User: The target is a bacterial DNA-binding protein.

Target sequence: MNYPWLDEYCSQKPGAVKEFKVEWNATRYLIGGKMFALCGSDNTGRPIITLKLLPAEGDFFRSQYTDILPGYYMNKVHWNSVYLDGAVPDEVLRGLVDQSYDILLASLPKKVRQELL

Starting antibody Fv, numbered sequentially along each chain: VH: QVQLVQSGAEVKKPGSSVKVSCKASGYTFSTSGISWVRQAPGQGLEYLGIIFLANGKTNYNEKFKGRVTITADKSTSTAYMELSSLRSEDTAVYYCARNGGPTRKGNGGMDVWGQGTMVTVSS VL: DVVMTQSPLSLPVTLGQPASISCRSSQSPLDEDEEPLLYWFQQRPGQSPRRLIYEISNRDSGVPDRFSGSGSGTDFTLKISRVEAEDVGVYYCMQELFFRITFGQGTKLEIK

Structure prediction before any mutation:
């Protein structure tokens, strides 16, 4: 796909756990048991990564990029899917992964966050 | 106008194969998926499998794995479903349906259906 | 193996009265924020299936507003606020999650 760095970038986040779900042919990236990224395909077979954003950030990026859509398989208020065969710039996608990770990390109980850092 | 037009009814003997076609028009075929669903007389809908036109990959319902083959010809915008080793239990109407993927409107799967193809398997 | 279980399987209704059809998925959620792609289809006698609802609660173009979908997690509902004669047929839920597509058994709606 157009983002060969993506798996490594998600996996190297502090405390991140990578989990491949054979029955779904999809990969989850988790922090403290919470999913911050979901890699799979839509129902046309195109590869996507689905990420959690603040609602206003999601609205903005969807307005700027045709390859960013409301989250597939996930709550549409916060989750957004990015086509991995599309044209979203690398720096933008890195920022979206960062935001998703930070949101989920901040949602963890303080004790859990401290143990993972 | 988005449309899926299927080939005509077939009568087949047990042990033979059938290949049903599904010709698409009115949209960009190469960015979609085509699913196949069947319905035996008086029965519910049963998913057979899908072909993803973006990459040519297929996924089949495990029940039919080894007997079903789904293919496509992008140059004619036509998908095909072939079912081999036919039995009387395979008598059904076979449908194709389009899977459009997520959009800003969230359109998802099986939004347009073909008219159906009756396949009768009898001695 | 995802199983979609519909209830009831047969639904006789008096014209003008409401109808409710439930659909339950056997699949555990991938995440607490998961919203599976859940669809409702109508099949009138002698016709191809027609999609009514996509993504749990969104009506397709041309679907009357008396049809509504709701639900979350593993439990989903199709409601018809006032059943009309043209609503006779079989209703199917369908779940899509990645490459897994599964129909419910169908609910036959008929006028009593």
């Amino acid at each position: 796909m157009n983002y060969p760095w993506l798996d490594e970038y998600c996996s190297q986040k502090p405390g991140a756990v990578k989990e491949f779900k054979v029955e779904w042919n999809a990969t989850r990236y988790l922090i403290g048991g919470k999913m911050f990224a979901l890699c799979g395909s839509d129902n046309t077979g195109r590869p996507i990564i689905t990420l959690k954003l603040l609602p206003a950030e999601g609205d903005f990026f969807r307005s700027q990029y045709t390859d960013i859509l409301p989250g597939y398989y996930m709550n549409k208020v916060h989750w957004n899917s990015v086509y991995l065969d599309g044209a979203v710039p690398d720096e933008v996608l890195r920022g979206l992964v960062d935001q998703s990770y930070d949101i989920l990390l901040a949602s963890l109980p303080k004790k859990v966050r401290q143990e993972l850092l | 106008q988005v449309q899926l037009v299927q080939s005509g009814a077939e009568v087949k003997k047990p042990g033979s194969s059938v290949k049903v076609s599904c010709k698409a028009s009115g949209y960009t075929f190469s960015t979609s998926g085509i699913s196949w669903v069947r319905q035996a007389p008086g029965q519910g809908l049963e998913y057979l499998g899908i072909i993803f036109l973006a990459n040519g990959k297929t996924n089949y319902n495990e029940k039919f794995k080894g007997r079903v083959t789904i293919t496509a010809d992008k140059s004619t915008s036509t998908a095909y479903m072939e079912l081999s080793s036919l039995r009387s239990e395979d008598t059904a109407v076979y449908y194709c349906a389009r899977n459009g993927g997520p959009t800003r409107k969230g359109n998802g799967g099986m939004d347009v259906w073909g008219q159906g193809t009756m396949v009768t398997v009898s001695s | 193996d995802v199983v979609m279980t519909q209830s009831p399987l047969s639904l006789p209704v008096t014209l003008g009265q409401p109808a409710s059809i439930s659909c339950r998925s056997s699949q555990s959620p991938l995440d607490e924020d998961e919203e599976p792609l859940l669809y409702w289809f109508q099949q009138r006698p002698g016709q191809s299936p027609r999609r009514l609802i996509y993504e749990i609660s969104n009506r397709d173009s041309g679907v009357p507003d008396r049809f509504s979908g709701s639900g979350s997690g593993t439990d989903f509902t199709l409601k018809i606020s006032r059943v009309e004669a043209e609503d006779v047929g079989v209703y199917y839920c369908m779940q899509e999650l990645f490459f897994r597509i599964t129909f419910g058994q169908g609910t036959k709606l008929e006028i009593k």

Model: The structures and effects described here are a model's predictions, plausible but not verified by measurement.

User: What does heavy-chain G33D + light-chain L37F do?

Model: It is expected to reduce affinity greatly. In the starting design, heavy-chain G33 grazes target T44, while light-chain L37 rests against target Y72 and Y73. The mutant cannot be placed reliably on the target, so its contacts offer no explanation, and neither substitution can be singled out.

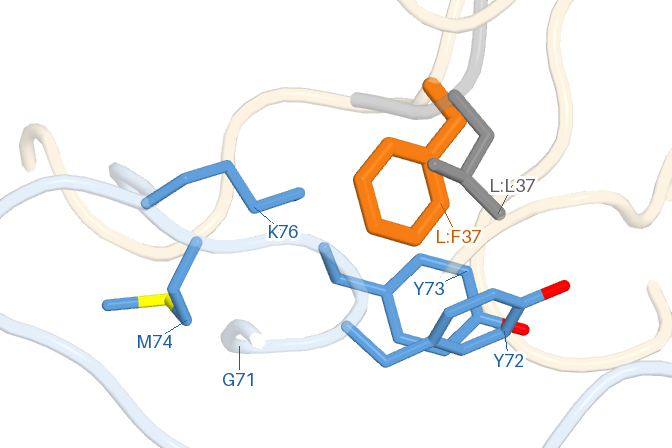
Light-chain L37F is overlaid on the starting pose near target G71, Y72, Y73, M74 and K76, with the old side chain gray, the new one orange and target residues blue. In every panel, a dashed line is a polar contact in that particular model; the text goes by what most predictions agree on, which may be fewer bonds.

User: What about heavy-chain G100K?

Model: The predicted effect is neutral. Like glycine, lysine at this CDR-H3 position only brushes target N43 and T44, and its charge finds no partner. The starting design remains the baseline.

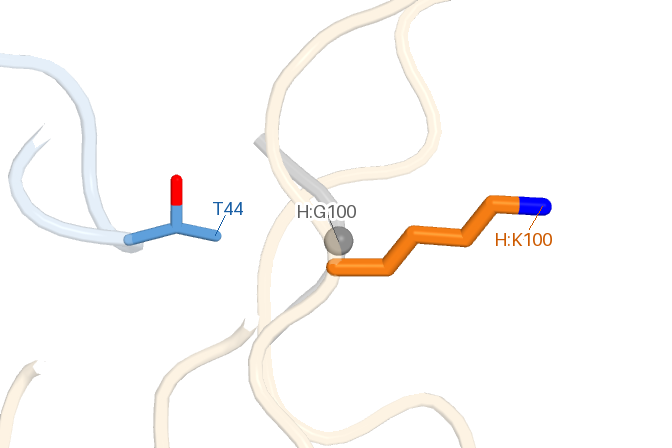
Heavy-chain G100K is shown beside target T44.

User: And heavy-chain P102Y?

Model: This is expected to enhance affinity greatly, and it becomes the baseline. The CDR-H3 proline lies against target D42, L69 and Y72. Tyrosine packs against target L69, P70 and Y72 and hydrogen-bonds to the P70 backbone, while its own backbone bonds to target Y83. A broad ring with a polar tip probably suits this patch because it offers both nonpolar packing and hydrogen bonding.

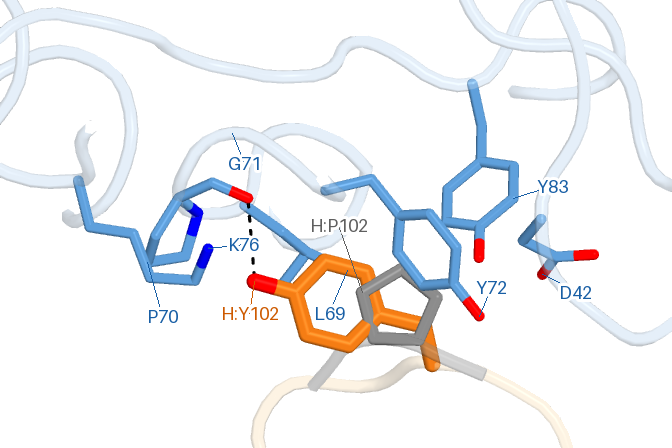
Heavy-chain P102Y is shown among target D42, L69, P70, Y72 and Y83.

User: How does light-chain E96I fare?

Model: The predicted effect is strongly negative. The CDR-L3 glutamate packs against target Y73 and hydrogen-bonds to it. Isoleucine has no polar side-chain group and hardly reaches that tyrosine. Heavy-chain N99 and G101 also lose contacts with target N43, which may add to the cost.

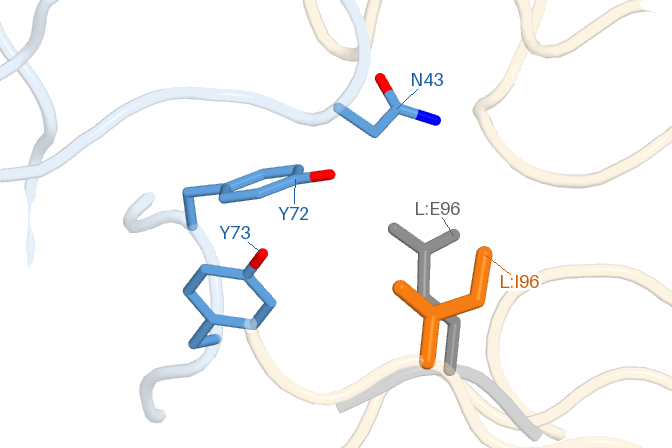
Light-chain E96I is shown with target N43, Y72 and Y73.

User: What happens with heavy-chain Y102R?

Model: It is expected to reduce affinity sharply. Arginine still meets target L69 and Y72 and bonds to the P70 backbone, but the packing against target P70 and the bond to Y83 disappear. A flexible, charged chain seems a poor replacement for the ring, even when it can donate a hydrogen bond.

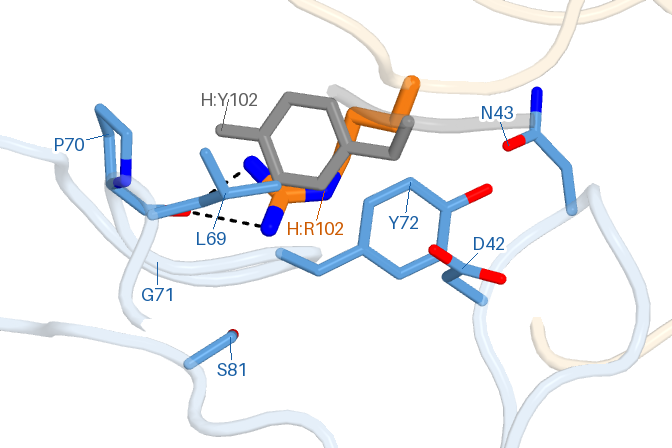
Heavy-chain Y102R is shown near target D42, L69, P70 and Y72.

User: What about heavy-chain N55H + light-chain F98K?

Model: Predicted affinity is essentially unchanged, and the baseline stays. Heavy-chain H55 gives up the asparagine's packing and hydrogen bond at target G45. Light-chain K98 loses the phenylalanine's contact with target L38 but still lies against W24 and Y73, and its backbone bonds to the latter. Lysine's long hydrocarbon stem may partly stand in for the ring.

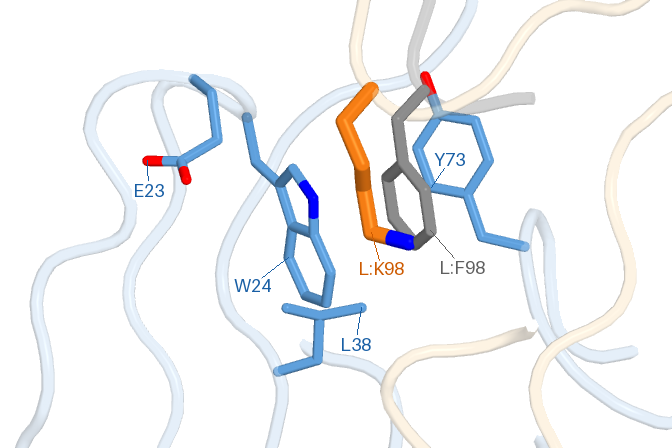
Light-chain F98K is shown with target E23, W24, L38 and Y73.

User: And heavy-chain L53T + Y102I?

Model: A large negative effect is predicted. Heavy-chain position 53 loses its faint contact with target T44. Heavy-chain I102 packs against target D42, L69 and Y72, but no longer packs against or bonds to P70. This fits a preference for tyrosine there, although the two substitutions cannot be separated.

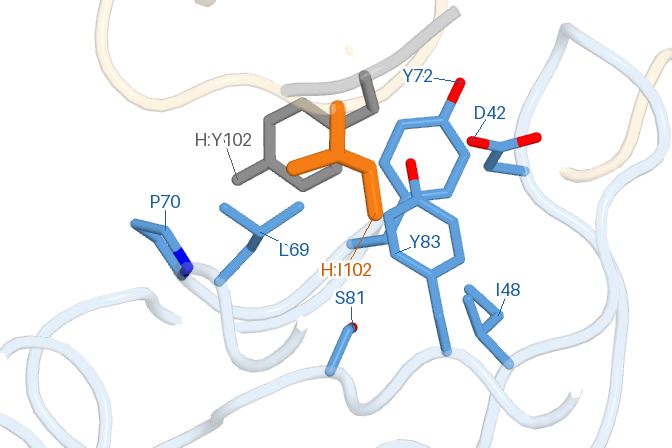
Heavy-chain Y102I is shown among target D42, L69, P70, Y72 and Y83.

User: What does heavy-chain A54R + G109L do?

Model: The pair is expected to enhance affinity, and both substitutions join the baseline. In CDR-H3, heavy-chain L109 packs against target N43, which glycine scarcely reaches. In CDR-H2, heavy-chain R54 keeps the alanine's contact with target R46 but loses those with T44 and G45, and it brings two positive charges close together. The added leucine packing may outweigh that repulsion, but no mutant isolates either substitution.

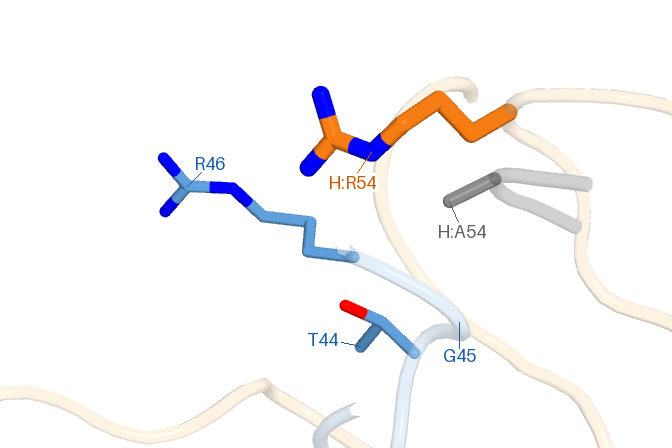
Heavy-chain A54R is shown beside target T44, G45 and R46.

User: How about heavy-chain G100N?

Model: No appreciable change in affinity is expected, so glycine stays. Asparagine only skims target N43 and T44, as glycine and lysine do, which suggests that this side chain contributes little to the interface.

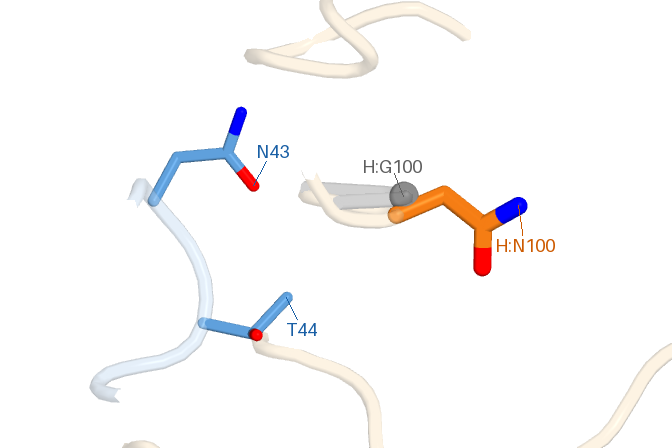
Heavy-chain G100N is shown near target N43 and T44.

User: What is the effect of light-chain E96W?

Model: The predicted effect is negative. Tryptophan keeps the glutamate's contacts with target Y73, adds packing against N43 and Y72, and hydrogen-bonds to Y72. However, heavy-chain N99 and G101 lose contacts with target N43. The bulky ring may disturb CDR-H3, or the missing carboxylate may matter, so extra local contacts need not improve the whole interface.

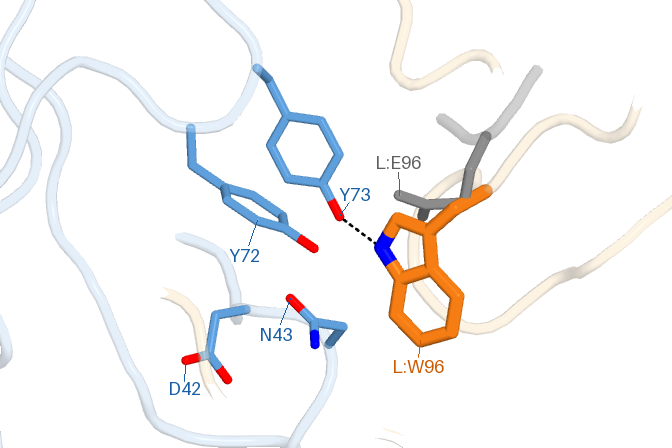
Light-chain E96W is shown with target D42, N43, Y72 and Y73.

User: And light-chain E96L + F98M?

Model: This mutant is expected to reduce affinity greatly. Light-chain L96 loses the hydrogen bond to target Y73 and makes only glancing contact. Light-chain M98 retains packing against target W24 and Y73 but loses A26, L38 and its backbone bond to Y73. The resemblance to light-chain E96I points toward position 96, though methionine may contribute.

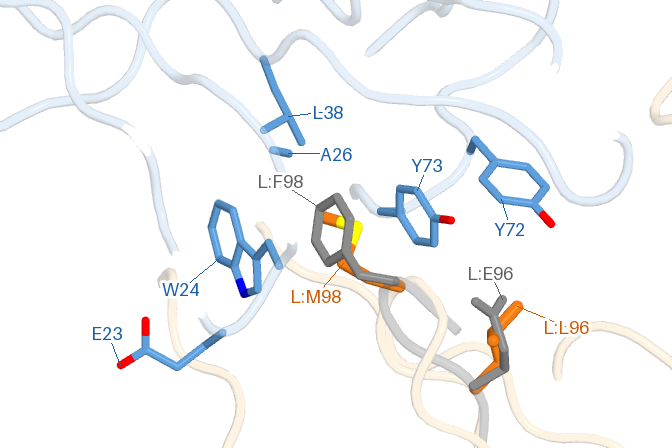
Light-chain E96L + F98M is shown among target W24, A26, L38, Y72 and Y73.

User: What about heavy-chain F52M?

Model: Its predicted effect is neutral, leaving the baseline as it is. Methionine covers target T44 and G45, as the CDR-H2 phenylalanine does, and also reaches N43. Another sizeable nonpolar side chain can apparently serve against this target loop.

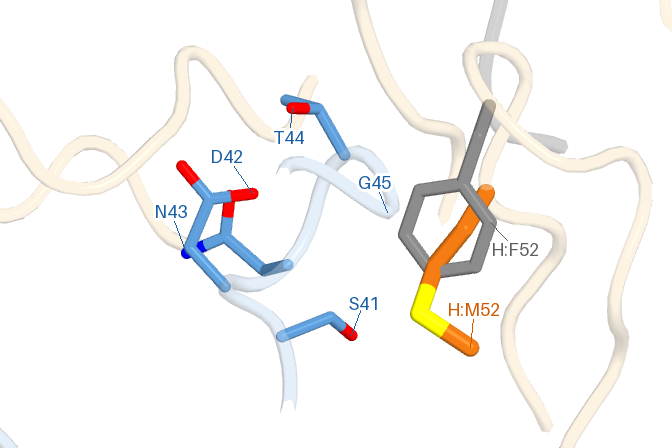
Heavy-chain F52M is shown along target S41, D42, N43, T44 and G45.

User: How does light-chain E35K fare?

Model: Affinity is expected to stay about level, and the substitution is not kept. Both residues bond backbone to backbone with target Y73 and lie against M74 and N75. These CDR-L1 contacts need no particular charge, which probably explains why the reversal is tolerated.

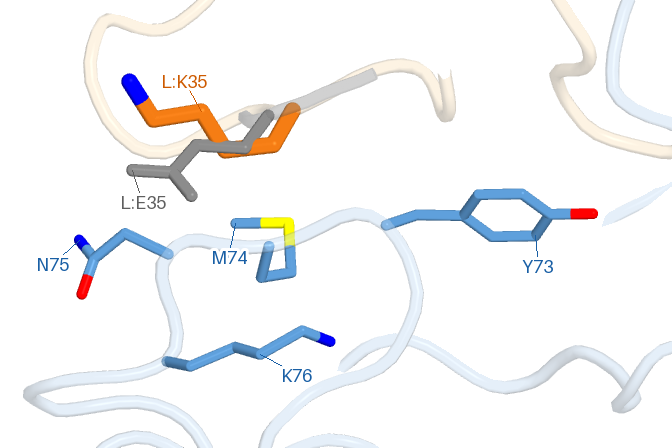
Light-chain E35K is shown beside target Y73, M74, N75 and K76.

User: What happens with heavy-chain I50V + Y102N?

Model: Together they are expected to reduce affinity. Heavy-chain V50 loses a marginal contact with target N43. Heavy-chain N102 bonds to target N43 and still touches Y72, but gives up the tyrosine's contacts with D42, L69, P70 and Y83. Asparagine is plausibly too small to span that patch, although the valine's share is unknown.

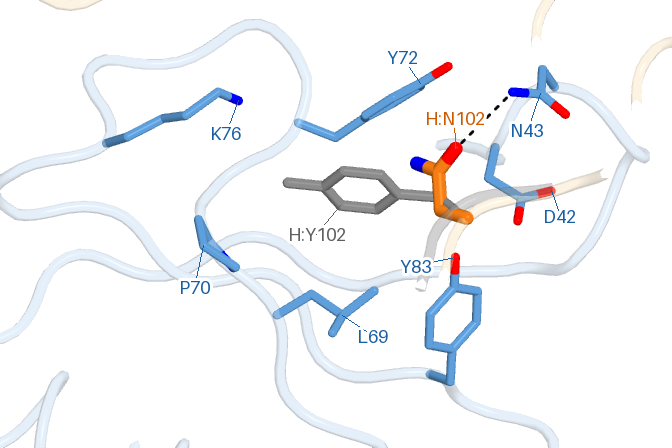
Heavy-chain Y102N is shown with target D42, N43, L69, P70, Y72 and Y83.

User: And heavy-chain G33F + F52N?

Model: The prediction is strongly negative. Heavy-chain F33 adds packing against target T44, while heavy-chain N52 trades the ring's packing against target T44 and G45 for a bond to the T44 backbone. Heavy-chain G101 also loses its bond to target N43. Lost nonpolar contact or crowding where glycine once sat could each be responsible.

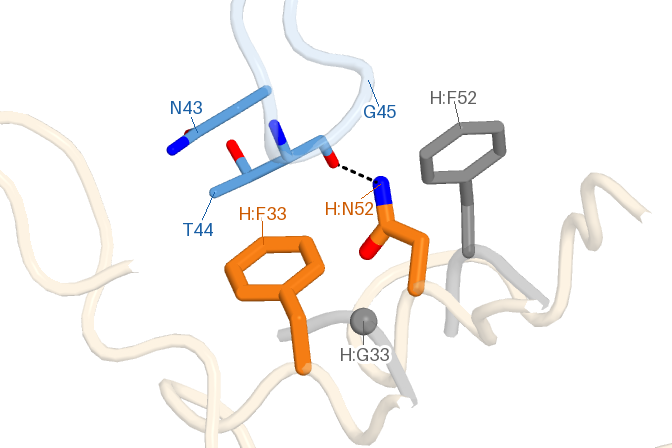
Heavy-chain G33F + F52N is shown near target N43, T44 and G45.

User: What does light-chain F99L do?

Model: It is expected to leave affinity much the same, and phenylalanine stays. Leucine gives up packing against target N43 and only grazes Y73. Heavy-chain F52 gains contact with target N43, which may compensate.

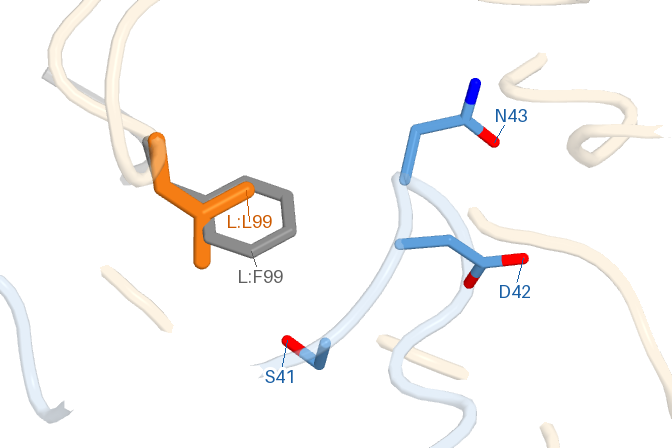
Light-chain F99L is shown beside target S41, D42 and N43.

User: How about light-chain D33P + E96D?

Model: The predicted effect is positive, and this mutant becomes the baseline. Light-chain P33 gives up the aspartate's salt bridge to target K52 and hydrogen bonds to N75 and W79. It packs instead against target M35 and M74, nonpolar partners suited to its ring. Nearby, light-chain E32 gains a salt bridge to target R28, suggesting that CDR-L1 settles differently. Light-chain D96, shorter but still acidic, preserves the hydrogen bond and packing with target Y73. Neither substitution can take the credit alone.

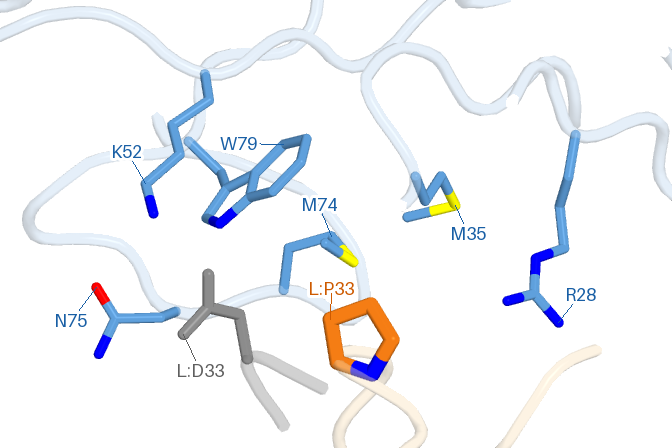
Light-chain D33P is shown among target R28, M35, K52, M74, N75 and W79.

User: Which design comes out best, and what does this target want from a binder?

Model: The best carries heavy-chain A54R + P102Y + G109L and light-chain D33P + E96D, which together are expected to enhance affinity greatly over the start.

Its sequence is: VH: QVQLVQSGAEVKKPGSSVKVSCKASGYTFSTSGISWVRQAPGQGLEYLGIIFLRNGKTNYNEKFKGRVTITADKSTSTAYMELSSLRSEDTAVYYCARNGGYTRKGNGLMDVWGQGTMVTVSS VL: DVVMTQSPLSLPVTLGQPASISCRSSQSPLDEPEEPLLYWFQQRPGQSPRRLIYEISNRDSGVPDRFSGSGSGTDFTLKISRVEAEDVGVYYCMQDLFFRITFGQGTKLEIK

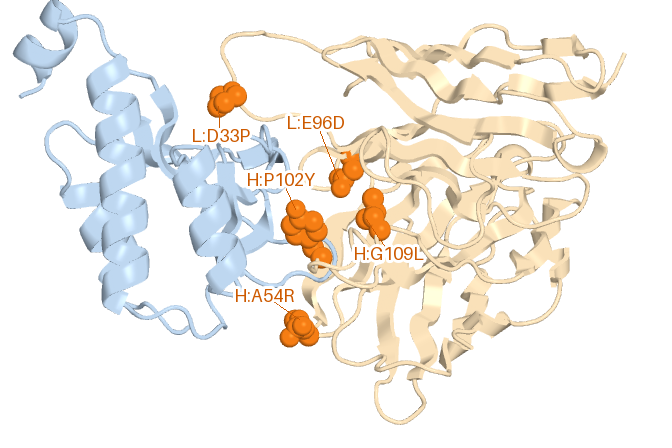
The whole final complex is shown with the target pale blue, the binder pale orange and side chains that differ from the start as orange spheres.

The predictions most clearly favor tyrosine at heavy-chain 102, where it packs against target L69 and Y72 and bonds to the P70 backbone. They also favor an acidic side chain at light-chain 96 that hydrogen-bonds to target Y73.

Along the target loop from N43 to R46, they favor a sizeable nonpolar residue at heavy-chain 52, either phenylalanine or methionine, and heavy-chain R54 and L109 as a pair. Light-chain P33 against the target's methionines is favored in combination with light-chain D96. Light-chain L37, L97 and F98 supply further packing around target W24, Y72 and Y73. Heavy-chain 100 and light-chain 35 and 99 tolerate the replacements tried.

The predictions argue against arginine at heavy-chain 102 and against isoleucine or tryptophan at light-chain 96. With less certainty, because the evidence comes from paired substitutions, they also disfavor isoleucine or asparagine at heavy-chain 102, asparagine at heavy-chain 52, replacing heavy-chain G33, leucine at light-chain 96 and phenylalanine at light-chain 37.